# Side-chain replacements in a nanobody against Trichoderma SSCRP

The target was the SSCRP protein from Trichoderma.

Target sequence: MVAFLNTKLAALSVLGLISSASAGIQLNAYTDGGCSNYAGQFNQPSNGVLTNWAVSGSNSANIANCDGYTWCDCYWWTGPNASGNMGYTAYGSNNCASAWGSGWKSVSCTYGYNGRRGKRVTAGTYEANL

Starting nanobody, numbered sequentially along the chain: QVQLQESGGGLVQPGGSLRLSCAASGFTINKAAMSWVRQAPGEGREWVSDITRGGGLAFYADSVKGRFTIARDNVKNTLYLLMDSLKSDDTAVYYCARRSPTASQPGTEGYDHWGQGTQVTVSS

Predicted complex (target, then binder):
């Protein structure tokens, strides 16, 4: 009977870990223009990587989970490969990008912690910010 | 109080180069996404370029891609726009702006602070 008790405690611990363990950064898509009617998600976008991601019938998107980073920003485009019109979200108060009629078709997110230094760009070194 | 002050505009011949500067005060520039936006006489504002928070990525309008470079110096708390191969169509007032916490719509401004602008004139 100890094995069943341990299994119950292990199951509770797993549920607790699932509840407290984030699935990483989570992006949501919505069918309305105001990030209310959930339609799908994209988990764990790579930092600074452009990804073609679309949810059929979507008209808005946001950052649902910032995974304990102090800031998350996403750039959104109405076409694939960063084409079409651009939108922007920041986790927190600026966190819904509406693209009525077309939805968002590609996204690139960056994220980090407060107190991180940005890269310094020397004169004539245009890509040093990467 | 957040302030943005542009400089470095001027008159330049086609094919020439300029570097615009935007001195920021009242916030740490790498903690916000920053933009360059331009306005030609009698026209609406046109987005030019963005640099991401922390400076990891940059994005450009198709009209300037390959010719313009956005950059950030976190020690001087200053944003730059390096403009090469200038054309008469680049004539405009250039503004730096900070991205707003307010959600953006496609083709709309998502900015909470603007500089005063600096004039760039490209003519022979």
């Amino acid at each position: 009977m100890v094995a069943f008790l341990n299994t119950k405690l292990a199951a509770l611990s797993v549920l607790g870990l699932i509840s407290s363990a984030s699935a990483g950064i989570q992006l949501n898509a919505y069918t309305d223009g105001g990030c209310s009617n959930y339609a799908g998600q994209f988990n764990q976008p790579s930092n600074g990587v452009l990804t073609n991601w679309a949810v059929s019938g979507s008209n808005s998107a946001n950052i649902a989970n910032c995974d304990g980073y102090t800031w998350c920003d996403c750039y959104w485009w109405t076409g694939p490969n960063a084409s079409g019109n651009m939108g922007y979200t920041a986790y927190g108060s600026n966190n819904c990008a509406s693209a009525w009629g077309s939805g968002w078709k590609s996204v690139s997110c960056t994220y980090g912690y407060n107190g991180r230094r940005g890269k310094r760009v020397t004169a004539g070194t245009y890509e040093a910010n990467l | 109080q957040v302030q943005l002050q542009e400089s470095g505009g001027g008159l330049v011949q086609p094919g020439g180069s300029l570097r615009l500067s935007c001195a920021a005060s009242g916030f740490t520039i790498n903690k916000a996404a920053m933009s360059w936006v331009r306005q030609a006489p009698g026209e609406g504002r046109e987005w030019v370029s963005d640099i991401t928070r922390g400076g990891g990525l940059a994005f450009y309008a198709d009209s300037v891609k390959g010719r313009f470079t956005i950059a950030r110096d976190n020690v001087k708390n200053t944003l730059y726009l390096l403009m090469d191969s200038l054309k008469s169509d680049d004539t405009a007032v250039y503004y730096c702006a900070r991205r707003s916490p307010t959600a953006s719509q496609p083709g709309t401004e998502g900015y909470d602070h603007w500089g005063q602008g600096t004039q760039v004139t490209v003519s022979s």

All structures and changes in binding described here were predicted, not measured.

## I to H at position 51

The binder's I51, in CDR2, only grazed target Y75. With H in its place, the variant ranked about level with the starting design, which remained the reference. The pose shifted, but histidine made the same marginal contact, suggesting that this side chain contributed little.

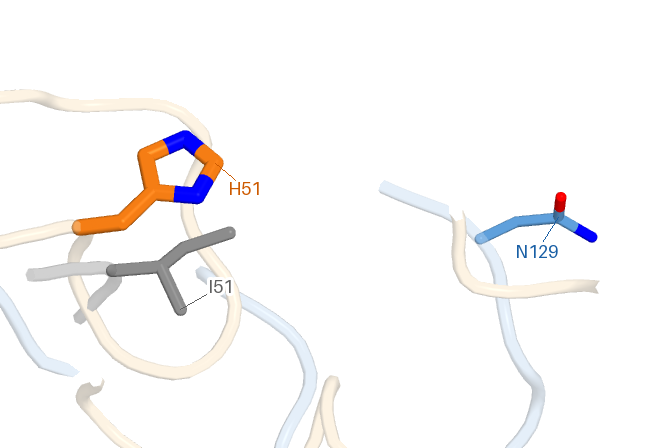
I to H at position 51 with target N129, showing the old side chain in gray, the new in orange and the target in blue. Each close-up shows one of several predicted models, with close polar atoms joined by dashes; the text goes by what most predictions agree on, which may be fewer bonds.

## R to K at position 53 and R to L at position 99

In CDR2, R53 lay against target W71 and D73, forming a salt bridge with the latter, while R99 in CDR3 rested on target Y88. Replacing both sent computed binding far down. The model could not place the variant reliably, and neither replacement could be blamed separately.

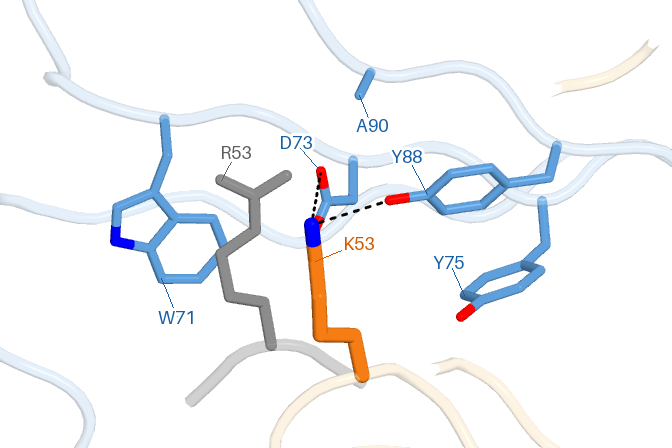
R to K at position 53, with target W71, D73 and Y88.

## Q to G at position 105

Q105, in CDR3, lightly brushed target S98. The glycine variant came out ahead in the prediction and became the reference. In a shifted pose, G105 grazed target G87, Y88 and A97. Binder S104 gained a hydrogen bond to the backbone of target C96, and the backbones of binder G107 and target M86 bonded. Glycine's small size and flexibility probably let the loop settle along the target strand.

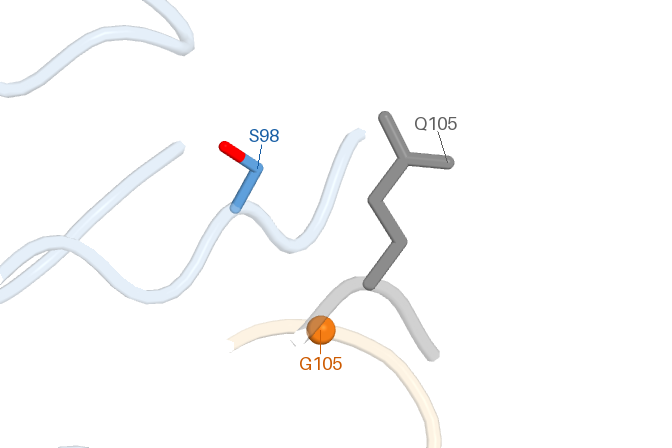
Q to G at position 105, with target S98.

## D to N at position 50

D50, in CDR2, sat against target Y75 and hydrogen-bonded to it. The asparagine variant was far inferior by the score, and its binding mode was uncertain. Since the two side chains are similar in size, the tyrosine hydroxyl may have favored a charged acceptor.

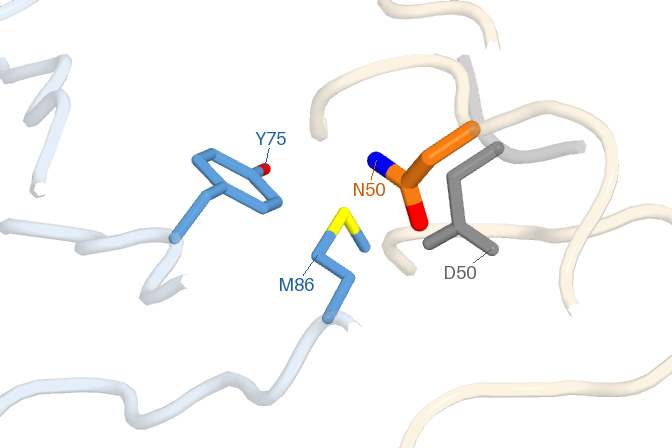
D to N at position 50, with target Y75 and M86.

## R to I at position 99

The binder's R99, which lay on target Y88, was replaced by isoleucine. This variant ranked far lower and gave no dependable complex. A short, branched side chain probably could not reach across the aromatic ring as arginine had.

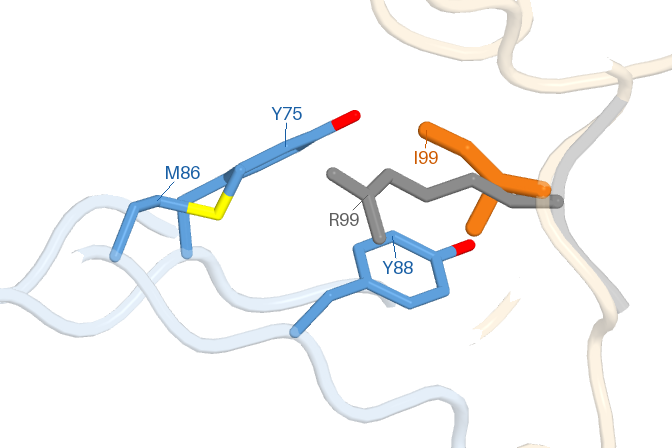
R to I at position 99, laid onto the reference pose, with target Y75, M86 and Y88.

## R to H at position 53

In the reference, R53 leaned on target W71 and paired with target D73. Histidine made the nanobody much less likely to bind, by the model, and left its placement unresolved. Being shorter and mostly uncharged, histidine presumably could not sustain the salt bridge.

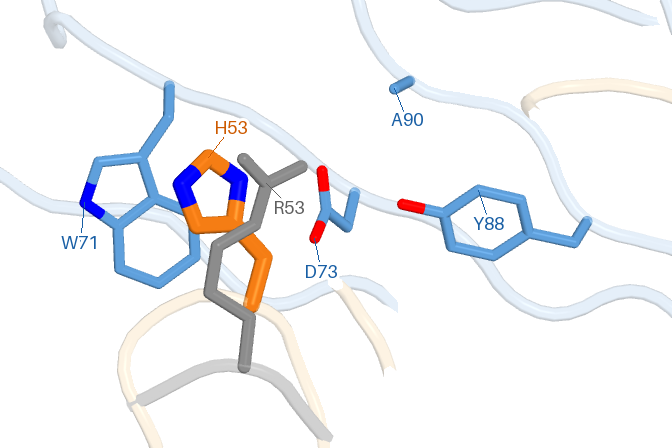
R to H at position 53, with target W71 and D73.

## A to G at position 103

A103, in CDR3, touched target Y88. With glycine, computed binding went up, and the reference now carried both G103 and G105. The pose moved and the G103 backbone hydrogen-bonded to that of target A90, while binder L57 lost contact with target T110. Removing the methyl group may have allowed closer main-chain pairing.

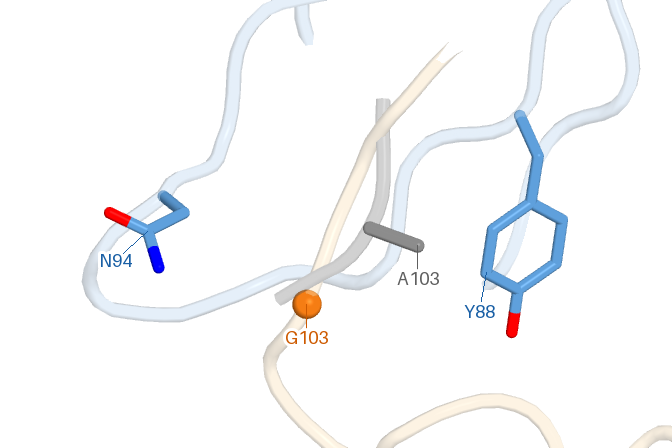
A to G at position 103, with target Y88 and N94.

## R to G at position 99

The binder's R99 still rested against target Y88. Glycine here came out far behind in the prediction, with no trustworthy pose. The likely cost was the loss of side-chain packing on the tyrosine, perhaps along with a looser base for CDR3.

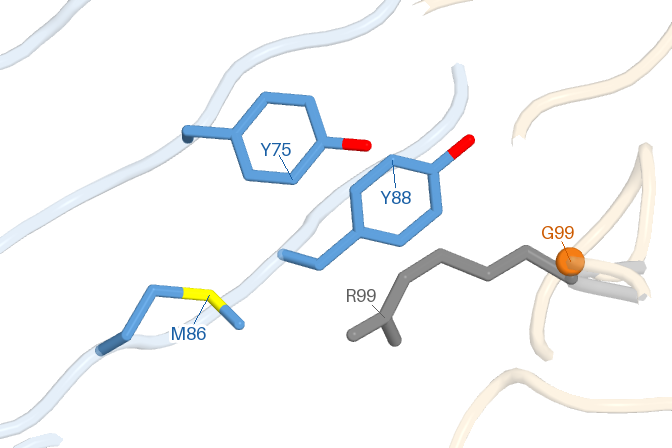
R to G at position 99, laid onto the reference pose, with target Y75, M86 and Y88.

## F to Q at position 59

F59, in CDR2, nestled against target Y75, W77 and S108. The glutamine variant ranked far below the reference and could not be positioned with confidence. A flexible, polar amide was probably a poor substitute for a ring on this aromatic patch.

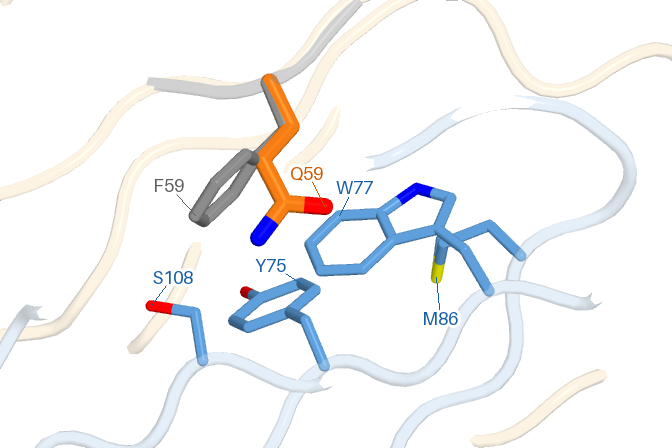
F to Q at position 59, laid onto the reference pose, with target Y75, W77 and S108.

## D to Y at position 50

Tyrosine replaced the binder's D50, the hydrogen-bond partner of target Y75. Computed binding fell steeply, and no convincing arrangement emerged. The replacement removed a charge and added bulk, either of which could have disturbed the contact.

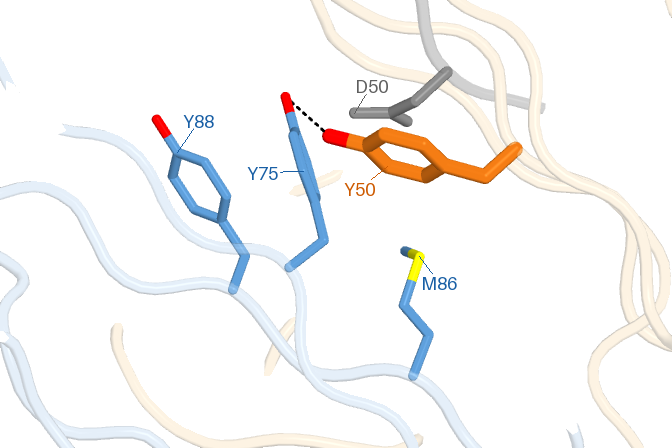
D to Y at position 50, with target Y75, M86 and Y88.

## R to G at position 53

The binder's R53 had retained its contact with target W71 and its salt bridge to target D73. By the score, the glycine variant was far inferior. Its pose was unreliable, plausibly because no side chain remained to meet either partner.

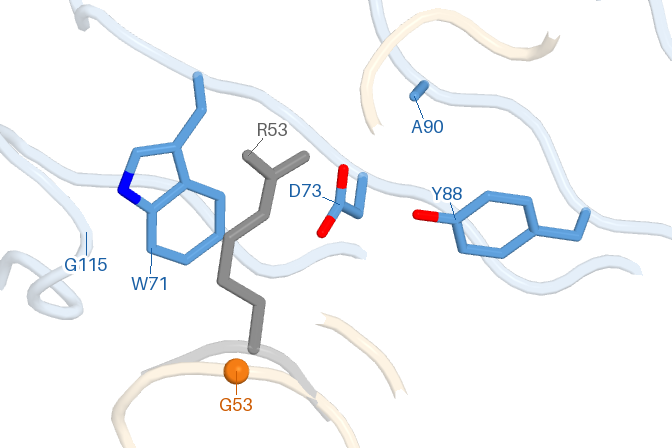
R to G at position 53, laid onto the reference pose, with target W71 and D73.

## D to N at position 50, with G103 present

Asparagine again replaced the binder's D50, which still hydrogen-bonded to target Y75. The variant came out far behind in the prediction. In a shifted pose, N50 touched target Y75 and M86 but lacked the hydrogen bond. Binder S104 lost its contact with target T89 and its bond to the backbone of target N94.

New contacts, from binder T52 to target Y75 and binder P106 to target N85, apparently did not compensate, nor did a backbone bond between binder S104 and target Y88. This again suggested a need for the carboxylate.

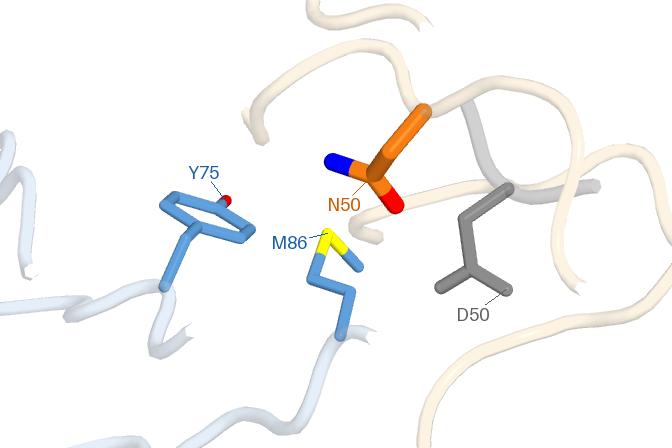
D to N at position 50, with target Y75 and M86.

## P to Q at position 106

P106, in CDR3, skimmed target M86 and G87. Glutamine left computed binding essentially unchanged and was not kept. Q106 lay against target S98 and hydrogen-bonded to its backbone, a gain possibly offset by the loss of proline's rigidity.

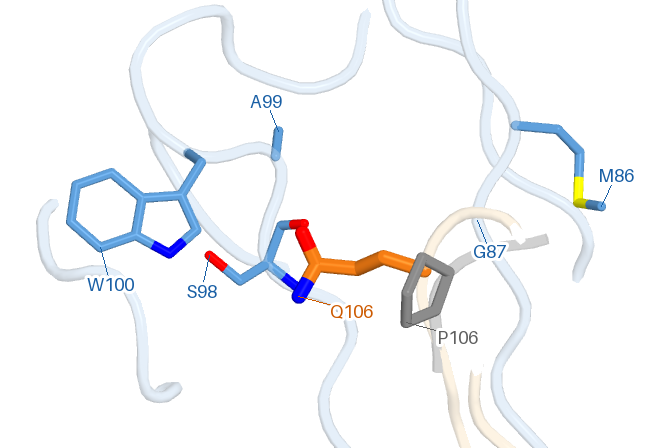
P to Q at position 106, with target M86, G87 and S98.

## T to A at position 52 and Y to M at position 111

T52, in CDR2, made only glancing contact with target Y75 and T110, and Y111, in CDR3, had no consistent target partner. The double variant ranked higher and became the reference. A52 remained marginal and M111 likewise found no steady partner, but the pose shifted and the binder's framework D62 gained a hydrogen bond to the backbone of target G84. Local contacts did not explain the gain, and neither replacement could be credited alone.

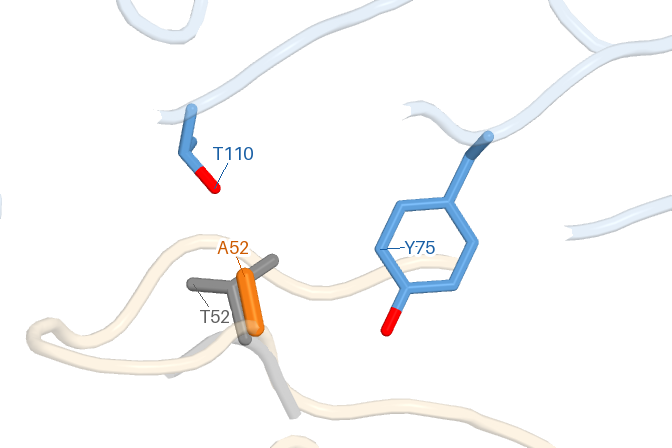
T to A at position 52, with target Y75 and T110.

## P to T at position 106

In the new reference, P106 rested on target W100. The threonine variant was about as likely to bind, by the model, so proline stayed. T106 only brushed target M86, G87, S98 and W104 in an altered pose. Binder R53 gained packing against target D73, binder S104 traded a bond to the backbone of target A90 for one to C96, and binder T102 left target G92. These changes may have cancelled out.

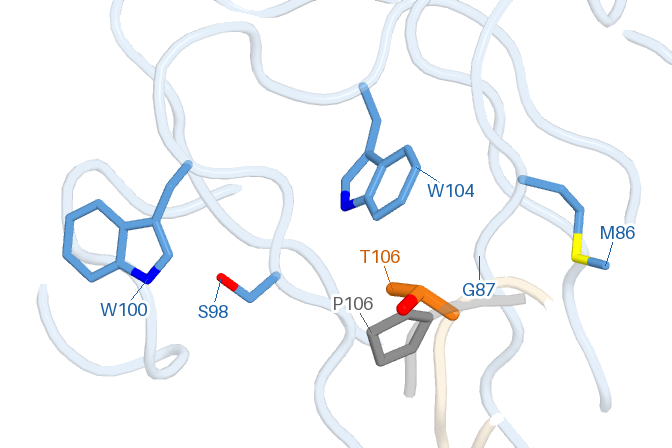
P to T at position 106, with target M86, S98 and W100.

## R to Q at position 99

Glutamine took the place of the binder's R99, which contacted target Y88. Computed binding dropped sharply, and the model settled on no reliable complex. Polarity alone seemed insufficient, pointing to arginine's reach, charge or flat guanidinium group.

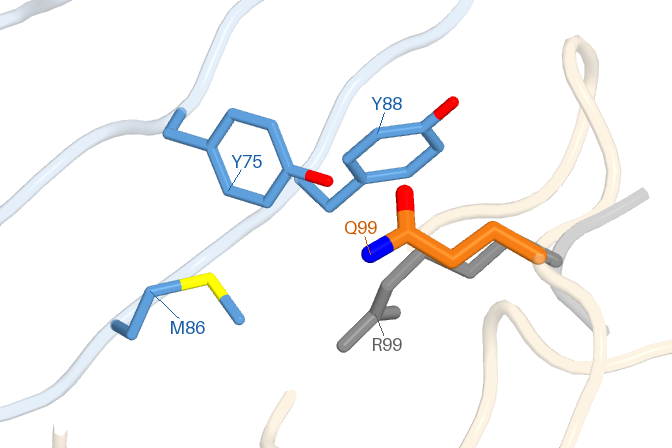
R to Q at position 99, laid onto the reference pose, with target Y75, M86 and Y88.

## S to E at position 104

S104, in CDR3, touched target T89 and hydrogen-bonded to the target backbone at A90 and N94. The glutamate variant ranked lower and was not carried forward. E104 lay against target T89, N94 and C96 without those bonds. Binder D62 also lost its bond to target G84, and binder T102 its contact with target G92. Glutamate is larger and lacks serine's hydroxyl donor, so it probably fitted this stretch of backbone less well.

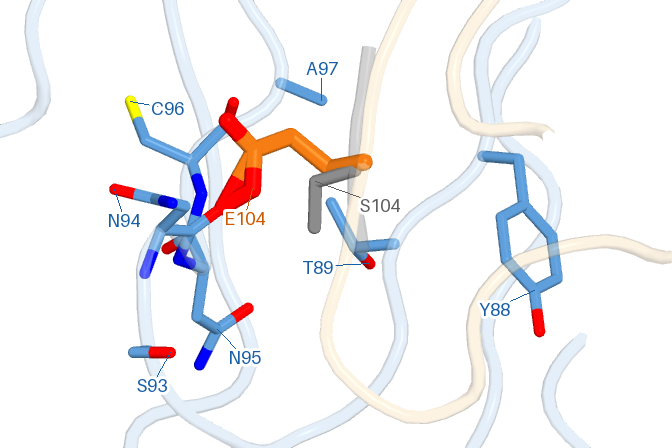
S to E at position 104, with target T89, N94 and C96.

## The final design and what the target favors

The best design carried A52, G103, G105 and M111, and came out far ahead of the start in the prediction, with a confidently modelled interface.

Final sequence: QVQLQESGGGLVQPGGSLRLSCAASGFTINKAAMSWVRQAPGEGREWVSDIARGGGLAFYADSVKGRFTIARDNVKNTLYLLMDSLKSDDTAVYYCARRSPTGSGPGTEGMDHWGQGTQVTVSS

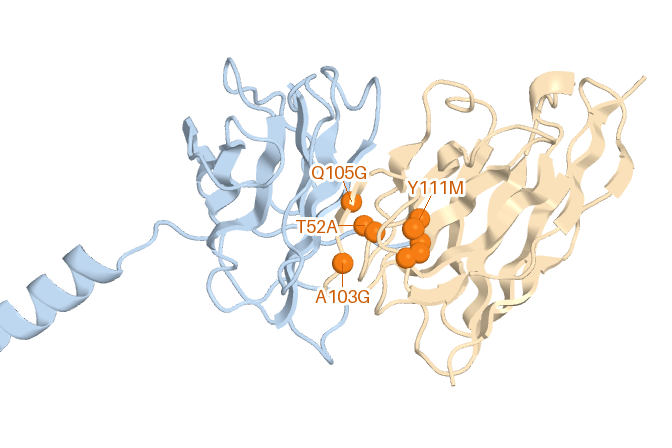
The final complex, with the target in pale blue, the binder in pale orange and side chains that differ from the start as orange spheres.

The predictions favored a binder that met the target's aromatic strands with specific side chains: aspartate at 50 to hydrogen-bond with target Y75, arginine at 53 for target W71 and D73, phenylalanine at 59 against target Y75 and W77, and arginine at 99 on target Y88. Every variant altering one of these ranked far lower.

Further along CDR3, they favored small residues that let the main chains pair. Binder G103, G105 and G107 bonded to the backbones of target A90, Y88 and M86, respectively, with serine at 104 adding hydrogen bonds. Binder positions 51 and 106 tolerated the replacements tried, while A52 and M111 were supported only as a pair. By the model, the changes to avoid were removing the charged side chains at 50, 53 or 99, losing the ring at 59, and putting a larger, acidic residue at 104.